# Mutating a nanobody against a Peptoniphilaceae anti-sigma factor

The target is an anti-sigma factor from Peptoniphilaceae, possibly a single domain of it.

Target sequence: MEKISLKIPANAKYFSSVRLFLSGILTGMNFDIEKIEDLKMALSECLNVALKLECEEIIEIEFAISGNQIKIKIGNICEKETDFSEEISLPLKIVECLVDKCEMEDENLIITAEV

Starting nanobody, numbered sequentially along the chain: QVQLVESGGALVQPGGSLRLSCAASGFTFNSDVMSWYRQAPGKEREWVAAILLKKDKTSYEDSVKGRFTISRDDARNTVYLQMNSLKPEDTAVYYCARYEWDDDDPETYWGQGTQVTVSS

Predicted complex (target, then binder):
Amino acid sequence: MEKISLKIPANAKYFSSVRLFLSGILTGMNFDIEKIEDLKMALSECLNVALKLECEEIIEIEFAISGNQIKIKIGNICEKETDFSEEISLPLKIVECLVDKCEMEDENLIITAEV
Amino acid sequence: QVQLVESGGALVQPGGSLRLSCAASGFTFNSDVMSWYRQAPGKEREWVAAILLKKDKTSYEDSVKGRFTISRDDARNTVYLQMNSLKPEDTAVYYCARYEWDDDDPETYWGQGTQVTVSS
């Protein structure tokens, strides 16, 4: 299993770079074009959630590659007593429709896709 | 060039039904996510329902699940929100939204909204 980690400032201007990096990783895997586009959209929604939960100045992204599976972990998702839970519901529902698994664990949003 | 025009908002009694329409132009129904949002007076806009057009999958906010149904008519380039068992707390301006994911800079497009009032 191979792991690649990125840290970016919590700013949307870096999101296109993360998507490009994901595209590079996926070129070495046997995903079809539809699944690649789904993952890029799911990643974007996860990054939007991380940005909206303004408890971090840094967004951390980890790609874990194992055979024909990729897991993407986005943190740190800070759980505040806040009114923002309603504002992240659509992004999370979109992600659930696009990937094989979506879960929240230990202040991280984790998405999984298999070839 | 993308335009979303909502219609069908009305005054209805509690327990009533209403169907909203969102006529879309300027794009082909393909890989988009079409959704409905609503904004009640004095509250923030909230998501209600979505349809992932390419996957033909639907999702609903918990308070409307079982009462609201999002659907599509590709021949008319139109998305619908069928609202049944309406409650006073469903009173809001309802917005159609389109999320485009066909380039590196995805955008959300909004309609102008249509007023739904549920009042006894």
């Amino acid at each position: 299993m191979e792991k690649i980690s990125l840290k970016i400032p919590a700013n949307a201007k870096y999101f296109s770079s993360v998507r490009l990096f994901l595209s590079g990783i996926l070129t070495g895997m046997n995903f079809d074009i539809e699944k690649i586009e789904d993952l890029k959209m799911a990643l974007s929604e996860c990054l939007n959630v991380a940005l909206k939960l303004e408890c971090e100045e840094i967004i951390e992204i980890e790609f874990a590659i194992s055979g024909n599976q990729i897991k993407i972990k986005i943190g740190n998702i800070c759980e505040k007593e806040t009114d923002f839970s309603e504002e992240i519901s659509l992004p999370l529902k979109i992600v659930e429709c696009l990937v094989d698994k979506c879960e929240m664990e230990d202040e991280n949003l984790i998405i999984t896709a298999e070839v | 060039q993308v335009q979303l025009v909502e219609s069908g908002g009305a005054l209805v009694q509690p327990g009533g039904s209403l169907r909203l329409s969102c006529a879309a132009s300027g794009f082909t129904f393909n890989s988009d996510v079409m959704s409905w949002y609503r904004q009640a007076p004095g509250k923030e806009r909230e998501w209600v329902a979505a349809i992932l057009l390419k996957k033909d999958k639907t999702s609903y906010e918990d308070s409307v699940k079982g009462r609201f149904t999002i659907s599509r008519d590709d021949a008319r380039n139109t998305v619908y929100l069928q609202m049944n068992s309406l409650k006073p707390e469903d009173t809001a301006v309802y917005y159609c939204a389109r999320y485009e994911w066909d380039d590196d800079d995805p955008e959300t497009y909004w309609g102008q909204g249509t007023q739904v009032t549920v009042s006894s």

All structures here, and all verdicts on whether a mutation strengthens, weakens or preserves binding, are computed rather than measured.

## Mutant 1: p.Ser35Leu + p.Lys54His

These mutations are expected to leave binding about as it is. The pose shifts, and in the binder's CDR2, His54 hydrogen-bonds to target Asp38 and rests on Met41, where lysine had no stable partner. In CDR1, Leu35 loses serine's faint contact with target Leu90. The new contacts bring no evident gain, so the starting design remains the reference for comparison.

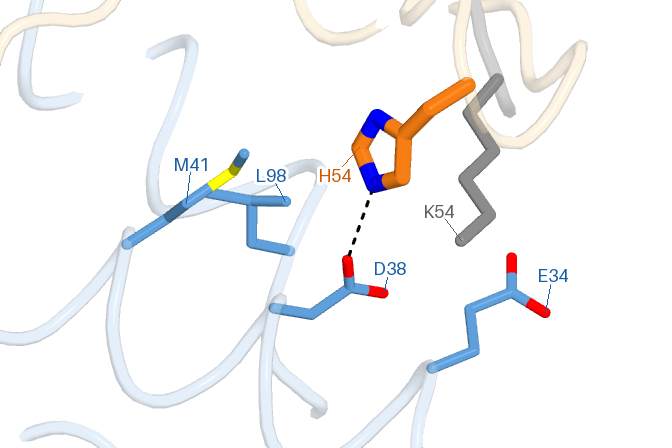
p.Lys54His near target Asp38 and Met41, with the old side chain gray, the new one orange and target residues blue. These views use one predicted model apiece and draw its polar contacts as dashes; the text counts only contacts that most of the models share.

## Mutant 2: p.Lys54Ser + p.Tyr99Gly

Should this pair be adopted, the target is predicted to be held more weakly. In the reference, Tyr99 of CDR3 lies against target Glu45 and hydrogen-bonds to it. Glycine has no side chain to do either, a plausible cause, although the mutant gives no reliable pose to inspect.

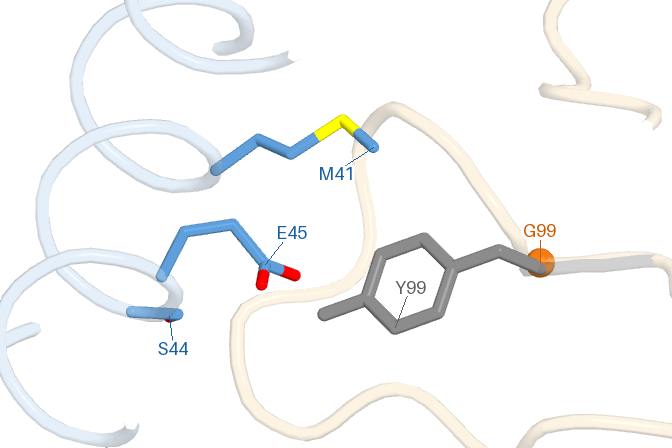
p.Tyr99Gly laid onto the reference pose, beside target Met41, Ser44 and Glu45.

## Mutant 3: p.Lys54Arg + p.Tyr99Arg

This variant is predicted to leave the nanobody better able to bind. Arg54 forms a salt bridge with target Asp38, while Arg99 pairs with target Glu45 and leans on Ile94. Long, positive side chains probably suit these acidic helix residues, though neither arginine is tested alone. Both enter the reference.

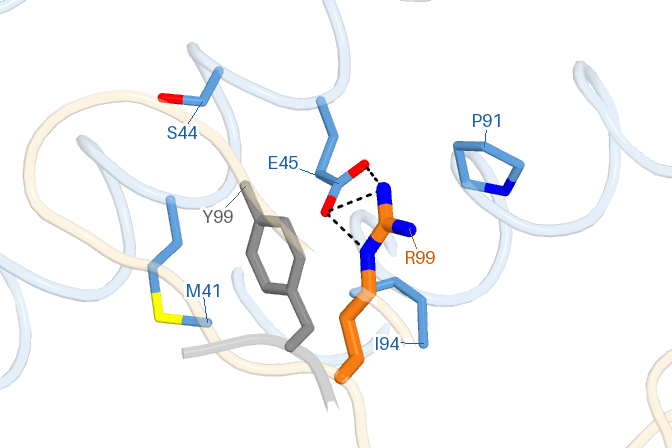
p.Tyr99Arg with target Met41, Glu45 and Ile94.

## Mutant 4: p.Lys55Asn + p.Asp104Glu

Given these mutations, predicted binding drops. Neutral Asn55 loses the salt bridge from Lys55 to target Asp38, and Glu104 loses the backbone hydrogen bond from Asp104 to target Arg19. New hydrogen bonds from binder Asn30 and Ser31 to target Glu34 and Asp38 apparently fail to compensate.

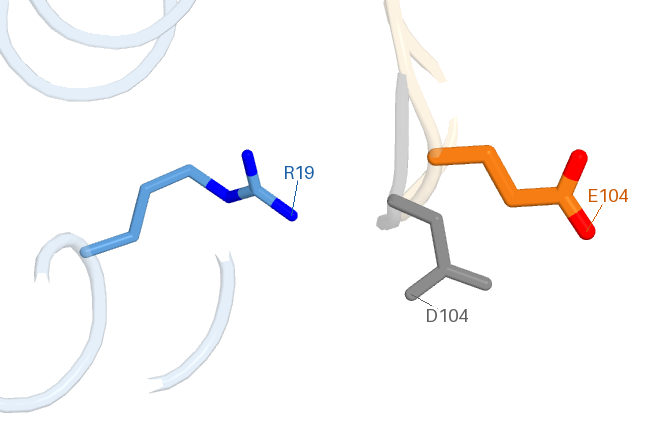
p.Asp104Glu beside target Arg19.

## Mutant 5: p.Trp101Asn

According to the structural model, p.Trp101Asn decreases binding. Trp101 in CDR3 covers target Arg19, Lys40 and Met41 and hydrogen-bonds to Ser44, whereas asparagine keeps only Met41. The backbone bond from binder Asp103 to target Arg19 also disappears. The site seems to need more surface than a small amide offers.

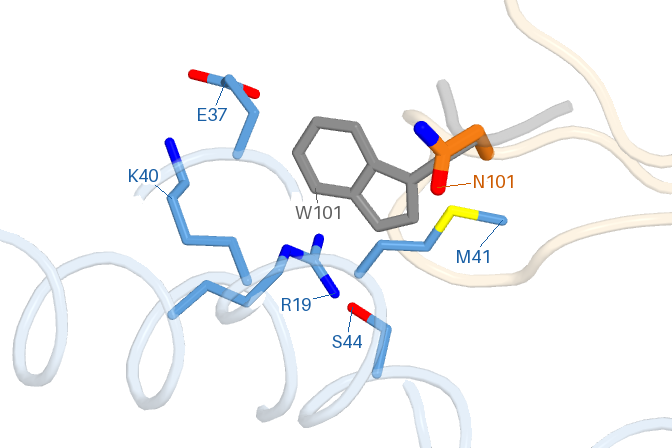
p.Trp101Asn among target Arg19, Lys40, Met41 and Ser44.

## Mutant 6: p.Asp104Tyr + p.Asp105Gly

This CDR3 pair is expected to improve binding. Tyr104 trades a backbone bond to target Arg19 for packing against Ala12 and Lys13, while binder position 105 stays marginal to the interface. Binder Trp101 gains a hydrogen bond to target Glu45, and binder Lys55 a salt bridge with target Glu34. Both the added ring and the removal of negative charge near an acidic helix may help. The mutant becomes the reference.

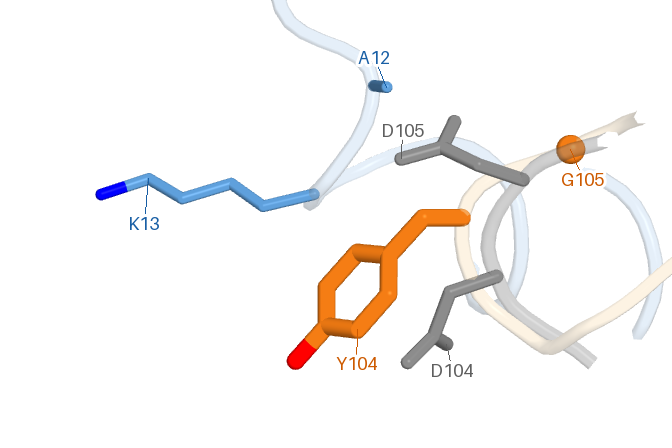
p.Asp104Tyr + p.Asp105Gly near target Ala12 and Lys13, with the old binder laid onto the new pose.

## Mutant 7: p.Arg54Tyr + p.Asp102Gln

Should these mutations be adopted, a weaker hold on the target is expected. Tyr54 rests on target Met41 but gives up the salt bridge with Asp38, and Gln102 loses the backbone bond to target Arg19. Either loss could account for the result.

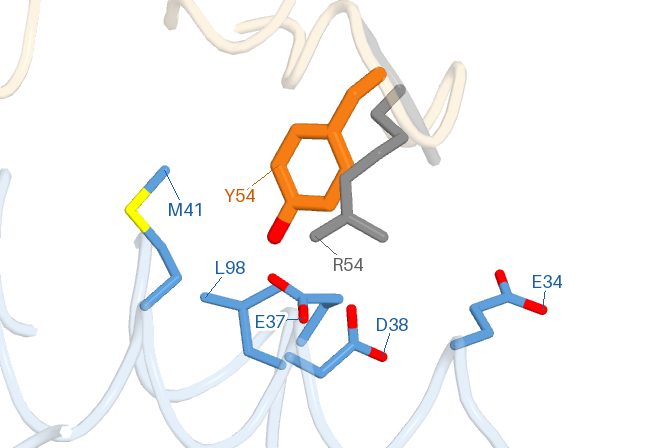
p.Arg54Tyr beside target Glu37, Asp38 and Met41.

## Mutant 8: p.Ser35Gln + p.Leu52Trp + p.Tyr104Arg

As modelled, this variant leaves the nanobody less able to bind. Trp52 extends leucine's contact with target Leu98 to Ile94 and Cys97, but binder Val33 loses its own contact with Ile94. Arg104 only grazes target Ala12 and Lys13, perhaps repelled by the lysine, and Gln35 remains peripheral. The losses seem to outweigh the broader contact at position 52.

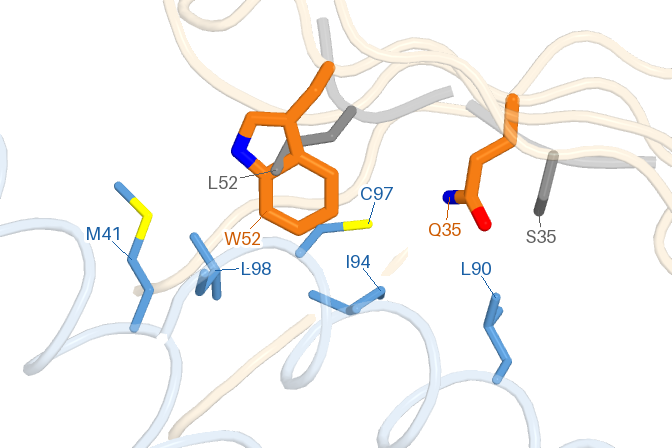
p.Leu52Trp + p.Ser35Gln with target Leu90, Ile94, Cys97 and Leu98.

## Mutant 9: p.Trp101Tyr

Given p.Trp101Tyr, computed binding rises. Tyrosine keeps the packing against target Met41, Ser44 and Glu45 and the hydrogen bond to Glu45. It releases target Ile94, which binder Leu52 now contacts along with Cys97. The smaller ring may let CDR2 settle onto this nonpolar patch, even though binder Glu46 comes close to the like-charged target Glu86. Tyr101 is carried forward.

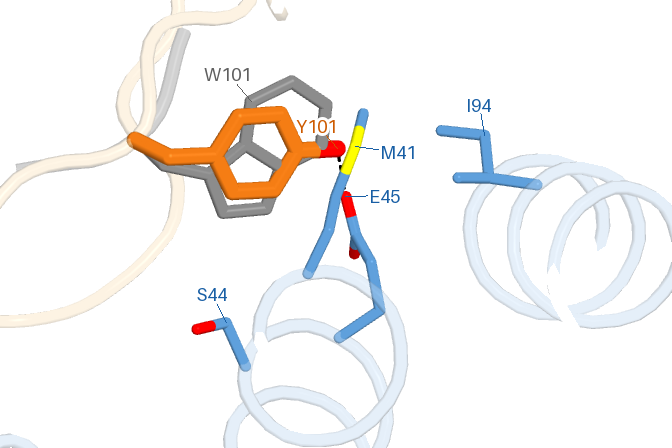
p.Trp101Tyr among target Met41, Ser44, Glu45 and Ile94.

## Mutant 10: p.Tyr101Lys + p.Gly105Asp

According to the model, this pair greatly decreases binding. Lys101 forms a salt bridge with target Glu37 and abandons tyrosine's contacts, while Asp105 finds no lasting partner. Binder Leu52 also loses target Ile94 and Cys97. A new charge pair appears to be a poor substitute for a well-seated ring.

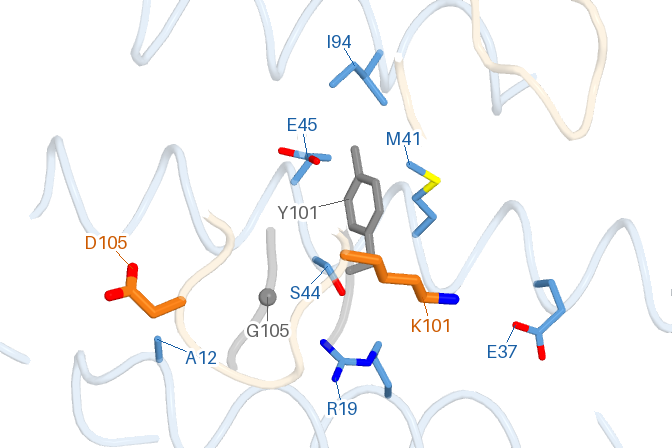
p.Tyr101Lys + p.Gly105Asp with target Arg19, Glu37, Met41 and Glu45.

## Mutant 11: p.Leu52Lys + p.Tyr101Leu

These mutations are expected to weaken binding severely. Lys52 leaves target Ile94 and Cys97 to pair with Glu34 and Asp38. The pose shifts, and binder Arg54 loses its own bridge to Asp38, suggesting competition for that carboxylate. Leu101 lies against target Arg19, Lys40 and Met41 but has no hydroxyl to offer Glu45.

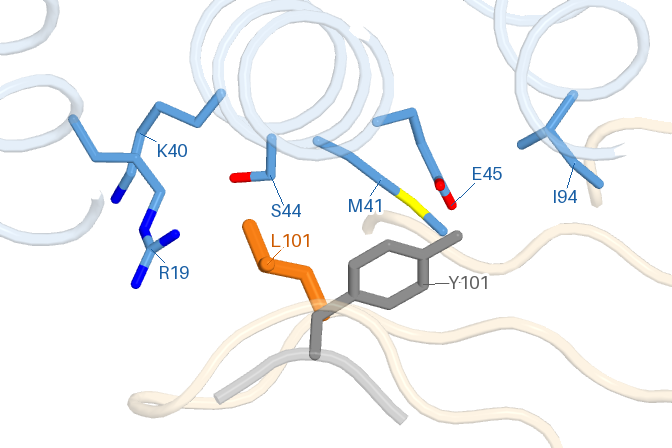
p.Tyr101Leu near target Arg19, Lys40, Met41 and Glu45.

## Mutant 12: p.Asp102Asn + p.Pro106Glu

Should this pair be adopted, the modelled hold on the target weakens. Pro106 in CDR3 sits against target Ser44, Glu45 and Asn48. Glutamate hydrogen-bonds to Asn48 but gives up that packing and places negative charge beside Glu45, probably at a cost. Backbone bonds from binder positions 102 and 103 to target Arg19 and Ser16, respectively, also vanish.

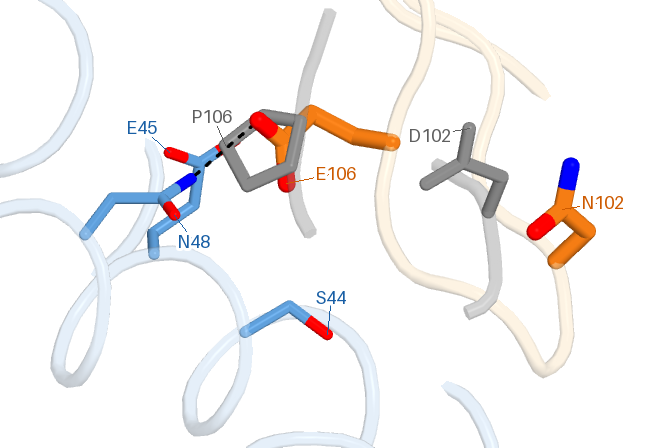
p.Pro106Glu + p.Asp102Asn with target Ser44, Glu45 and Asn48.

## Mutant 13: p.Arg54Tyr + p.Lys55Arg + p.Pro106Thr

This variant is predicted to leave the nanobody far less able to bind. Arg55 preserves lysine's salt bridge with target Asp38, but Tyr54 replaces its own with neutral hydrogen bonding and packing. Thr106 merely brushes the surface that proline covered, and binder Trp47 and Leu52 lose target Leu90 and Ile94, respectively. The damage is probably cumulative.

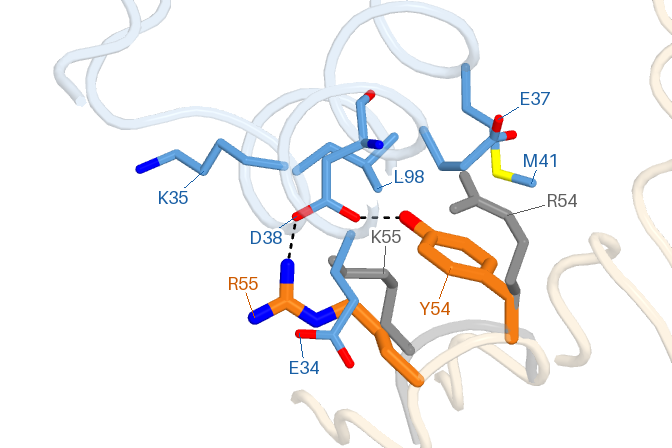
p.Arg54Tyr + p.Lys55Arg near target Glu34, Glu37 and Asp38, with the old binder laid onto the new pose.

## Mutant 14: p.Ser59Gln + p.Asp102Gly + p.Asp103Thr

Given these mutations, predicted binding rises. In CDR2, Ser59 scarcely reaches target Lys93 and Cys97, whereas the longer Gln59 lies against both and hydrogen-bonds to the Lys93 backbone. Gly102 and Thr103 keep their backbone bonds to target Arg19, so those bonds do not require aspartate, though contact with target Ser16 is lost. The gain may reflect glutamine's reach, a less acidic CDR3, or both. All three mutations join the reference.

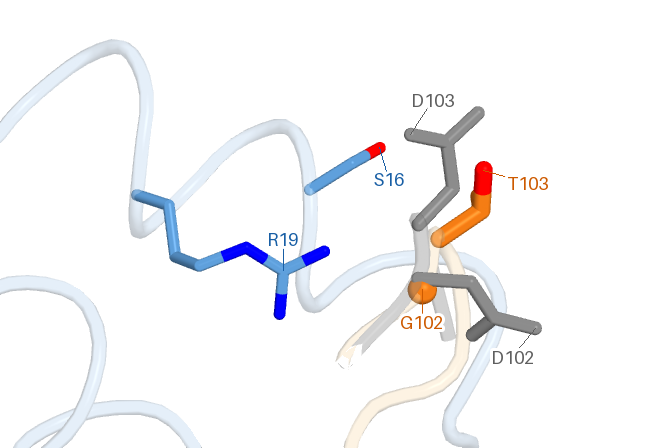
p.Asp103Thr + p.Asp102Gly beside target Ser16 and Arg19.

## Mutant 15: p.Ser31Asn + p.Leu52Ile + p.Gly105Leu

According to the model, this combination leaves binding essentially unaffected. Ile52 keeps target Cys97 but loses Ile94 and Leu98, while Leu105 gains target Ala12, Phe15, Asn48 and Leu51. Asn31 in CDR1, like serine, only skims target Met41. Gains and losses may cancel, and the reference stands.

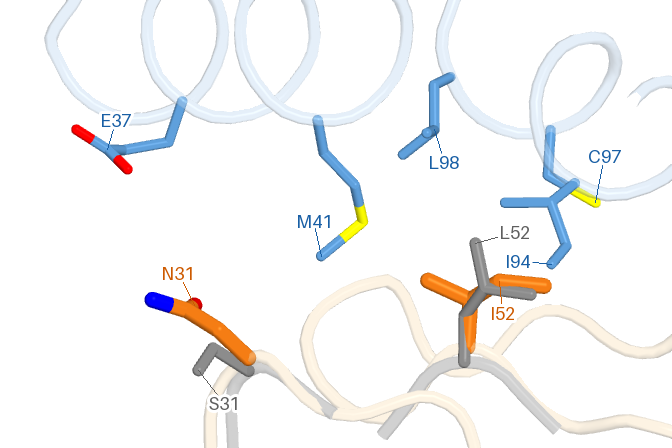
p.Leu52Ile + p.Ser31Asn with target Met41, Ile94, Cys97 and Leu98.

## Mutant 16: p.Lys57Tyr

This CDR2 mutation is expected to weaken binding. Tyrosine still touches target Cys97 but lacks lysine's hydrogen bond to its backbone, and binder Gln59 loses its bond to target Lys93. A flexible, amine-tipped chain probably reaches the backbone carbonyl more easily than a rigid ring.

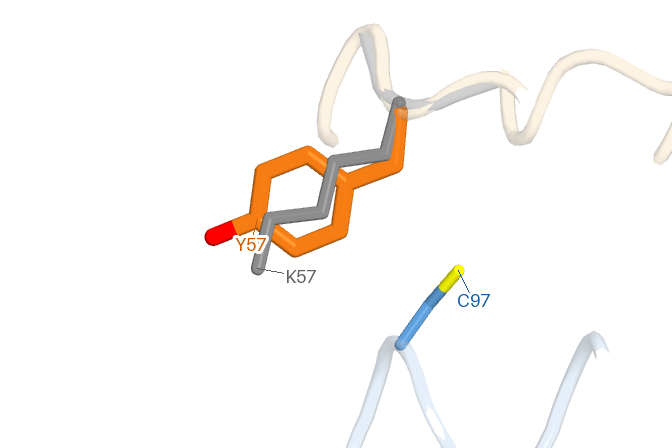
p.Lys57Tyr beside target Cys97.

## Mutant 17: p.Arg54Tyr + p.Arg99Lys + p.Gly102Tyr

Should these mutations be adopted, the target is predicted to be held much more weakly. Lys99 retains the salt bridge with target Glu45, but Tyr54 again forfeits the one with target Asp38. Tyr102 loses the backbone bond to target Arg19, although binder Tyr104 acquires one. Binder Leu52, Gln59 and Pro106 also shed contacts, so no single cause can be isolated.

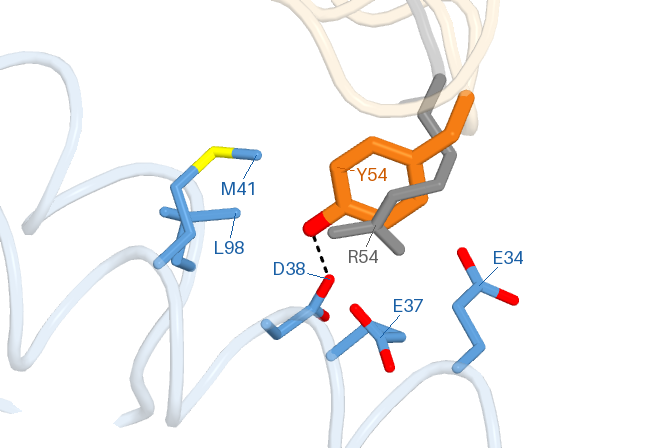
p.Arg54Tyr among target Glu37, Asp38 and Met41.

## Mutant 18: p.Asp56Gly

The p.Asp56Gly variant is predicted to leave the nanobody about as able to bind as before. Neither residue engages the target consistently, which probably explains the tolerance at this CDR2 position. The reference keeps Asp56.

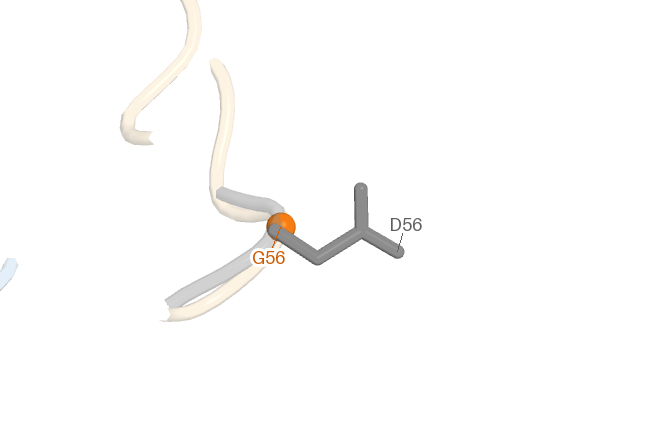
p.Asp56Gly, with no target residue near enough to draw.

## Mutant 19: p.Gly105Ala + p.Pro106Ser

Given this pair, computed binding drops. Ala105 gains contact with target Phe15, while Ser106 exchanges proline's fit against target Ser44, Glu45 and Asn48 for a hydrogen bond to Asn48. Proline's packing, and perhaps its stiffening of the loop, seems to be worth more.

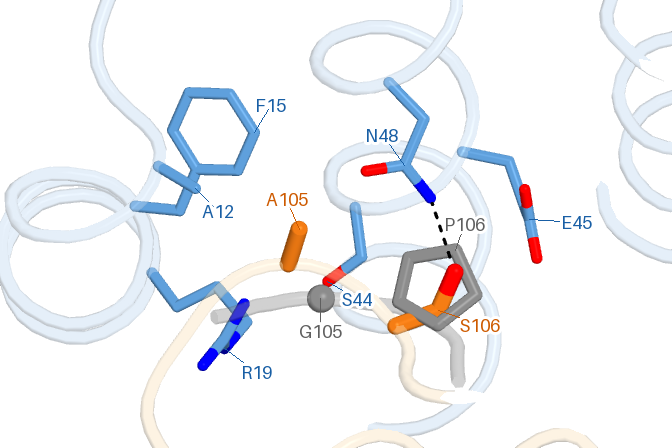
p.Pro106Ser + p.Gly105Ala with target Phe15, Ser44, Glu45 and Asn48.

## The final design and what the target favors

Mutant 14 is the best design, with a confidently modelled interface and far better predicted binding than the start. It carries p.Lys54Arg + p.Ser59Gln + p.Tyr99Arg + p.Trp101Tyr + p.Asp102Gly + p.Asp103Thr + p.Asp104Tyr + p.Asp105Gly.

Final sequence: QVQLVESGGALVQPGGSLRLSCAASGFTFNSDVMSWYRQAPGKEREWVAAILLRKDKTQYEDSVKGRFTISRDDARNTVYLQMNSLKPEDTAVYYCARREYGTYGPETYWGQGTQVTVSS

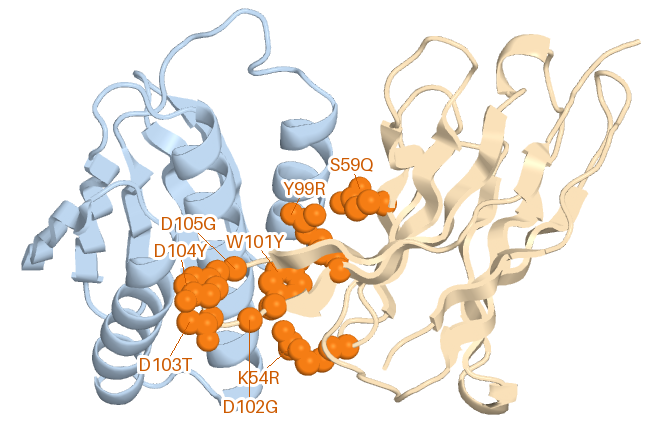
The final complex, with the target pale blue, the binder pale orange and side chains that differ from the start as orange spheres.

The predictions favor positive side chains facing the target's acidic helix: binder Arg54 and Lys55 for Asp38, and binder Arg99 for Glu45. Binder position 101 calls for an aromatic ring that covers target Met41 and hydrogen-bonds to Glu45, with tyrosine preferred to tryptophan.

Along the target helix bearing Leu90, Ile94, Cys97 and Leu98, they favor nonpolar packing from binder Val33, Trp47 and Leu52, with the long, polar Lys57 and Gln59 bonding to the target backbone. In CDR3, they favor backbone bonds from positions 102 and 103 to target Arg19, Tyr104 against target Ala12 and Lys13, and Pro106 against target Ser44, Glu45 and Asn48.

Single mutations argue against asparagine at binder position 101 and tyrosine at 57. Combined mutations argue, less directly, against tyrosine at 54, a charged or very bulky residue at 52, added negative charge in CDR3 and the replacement of Pro106.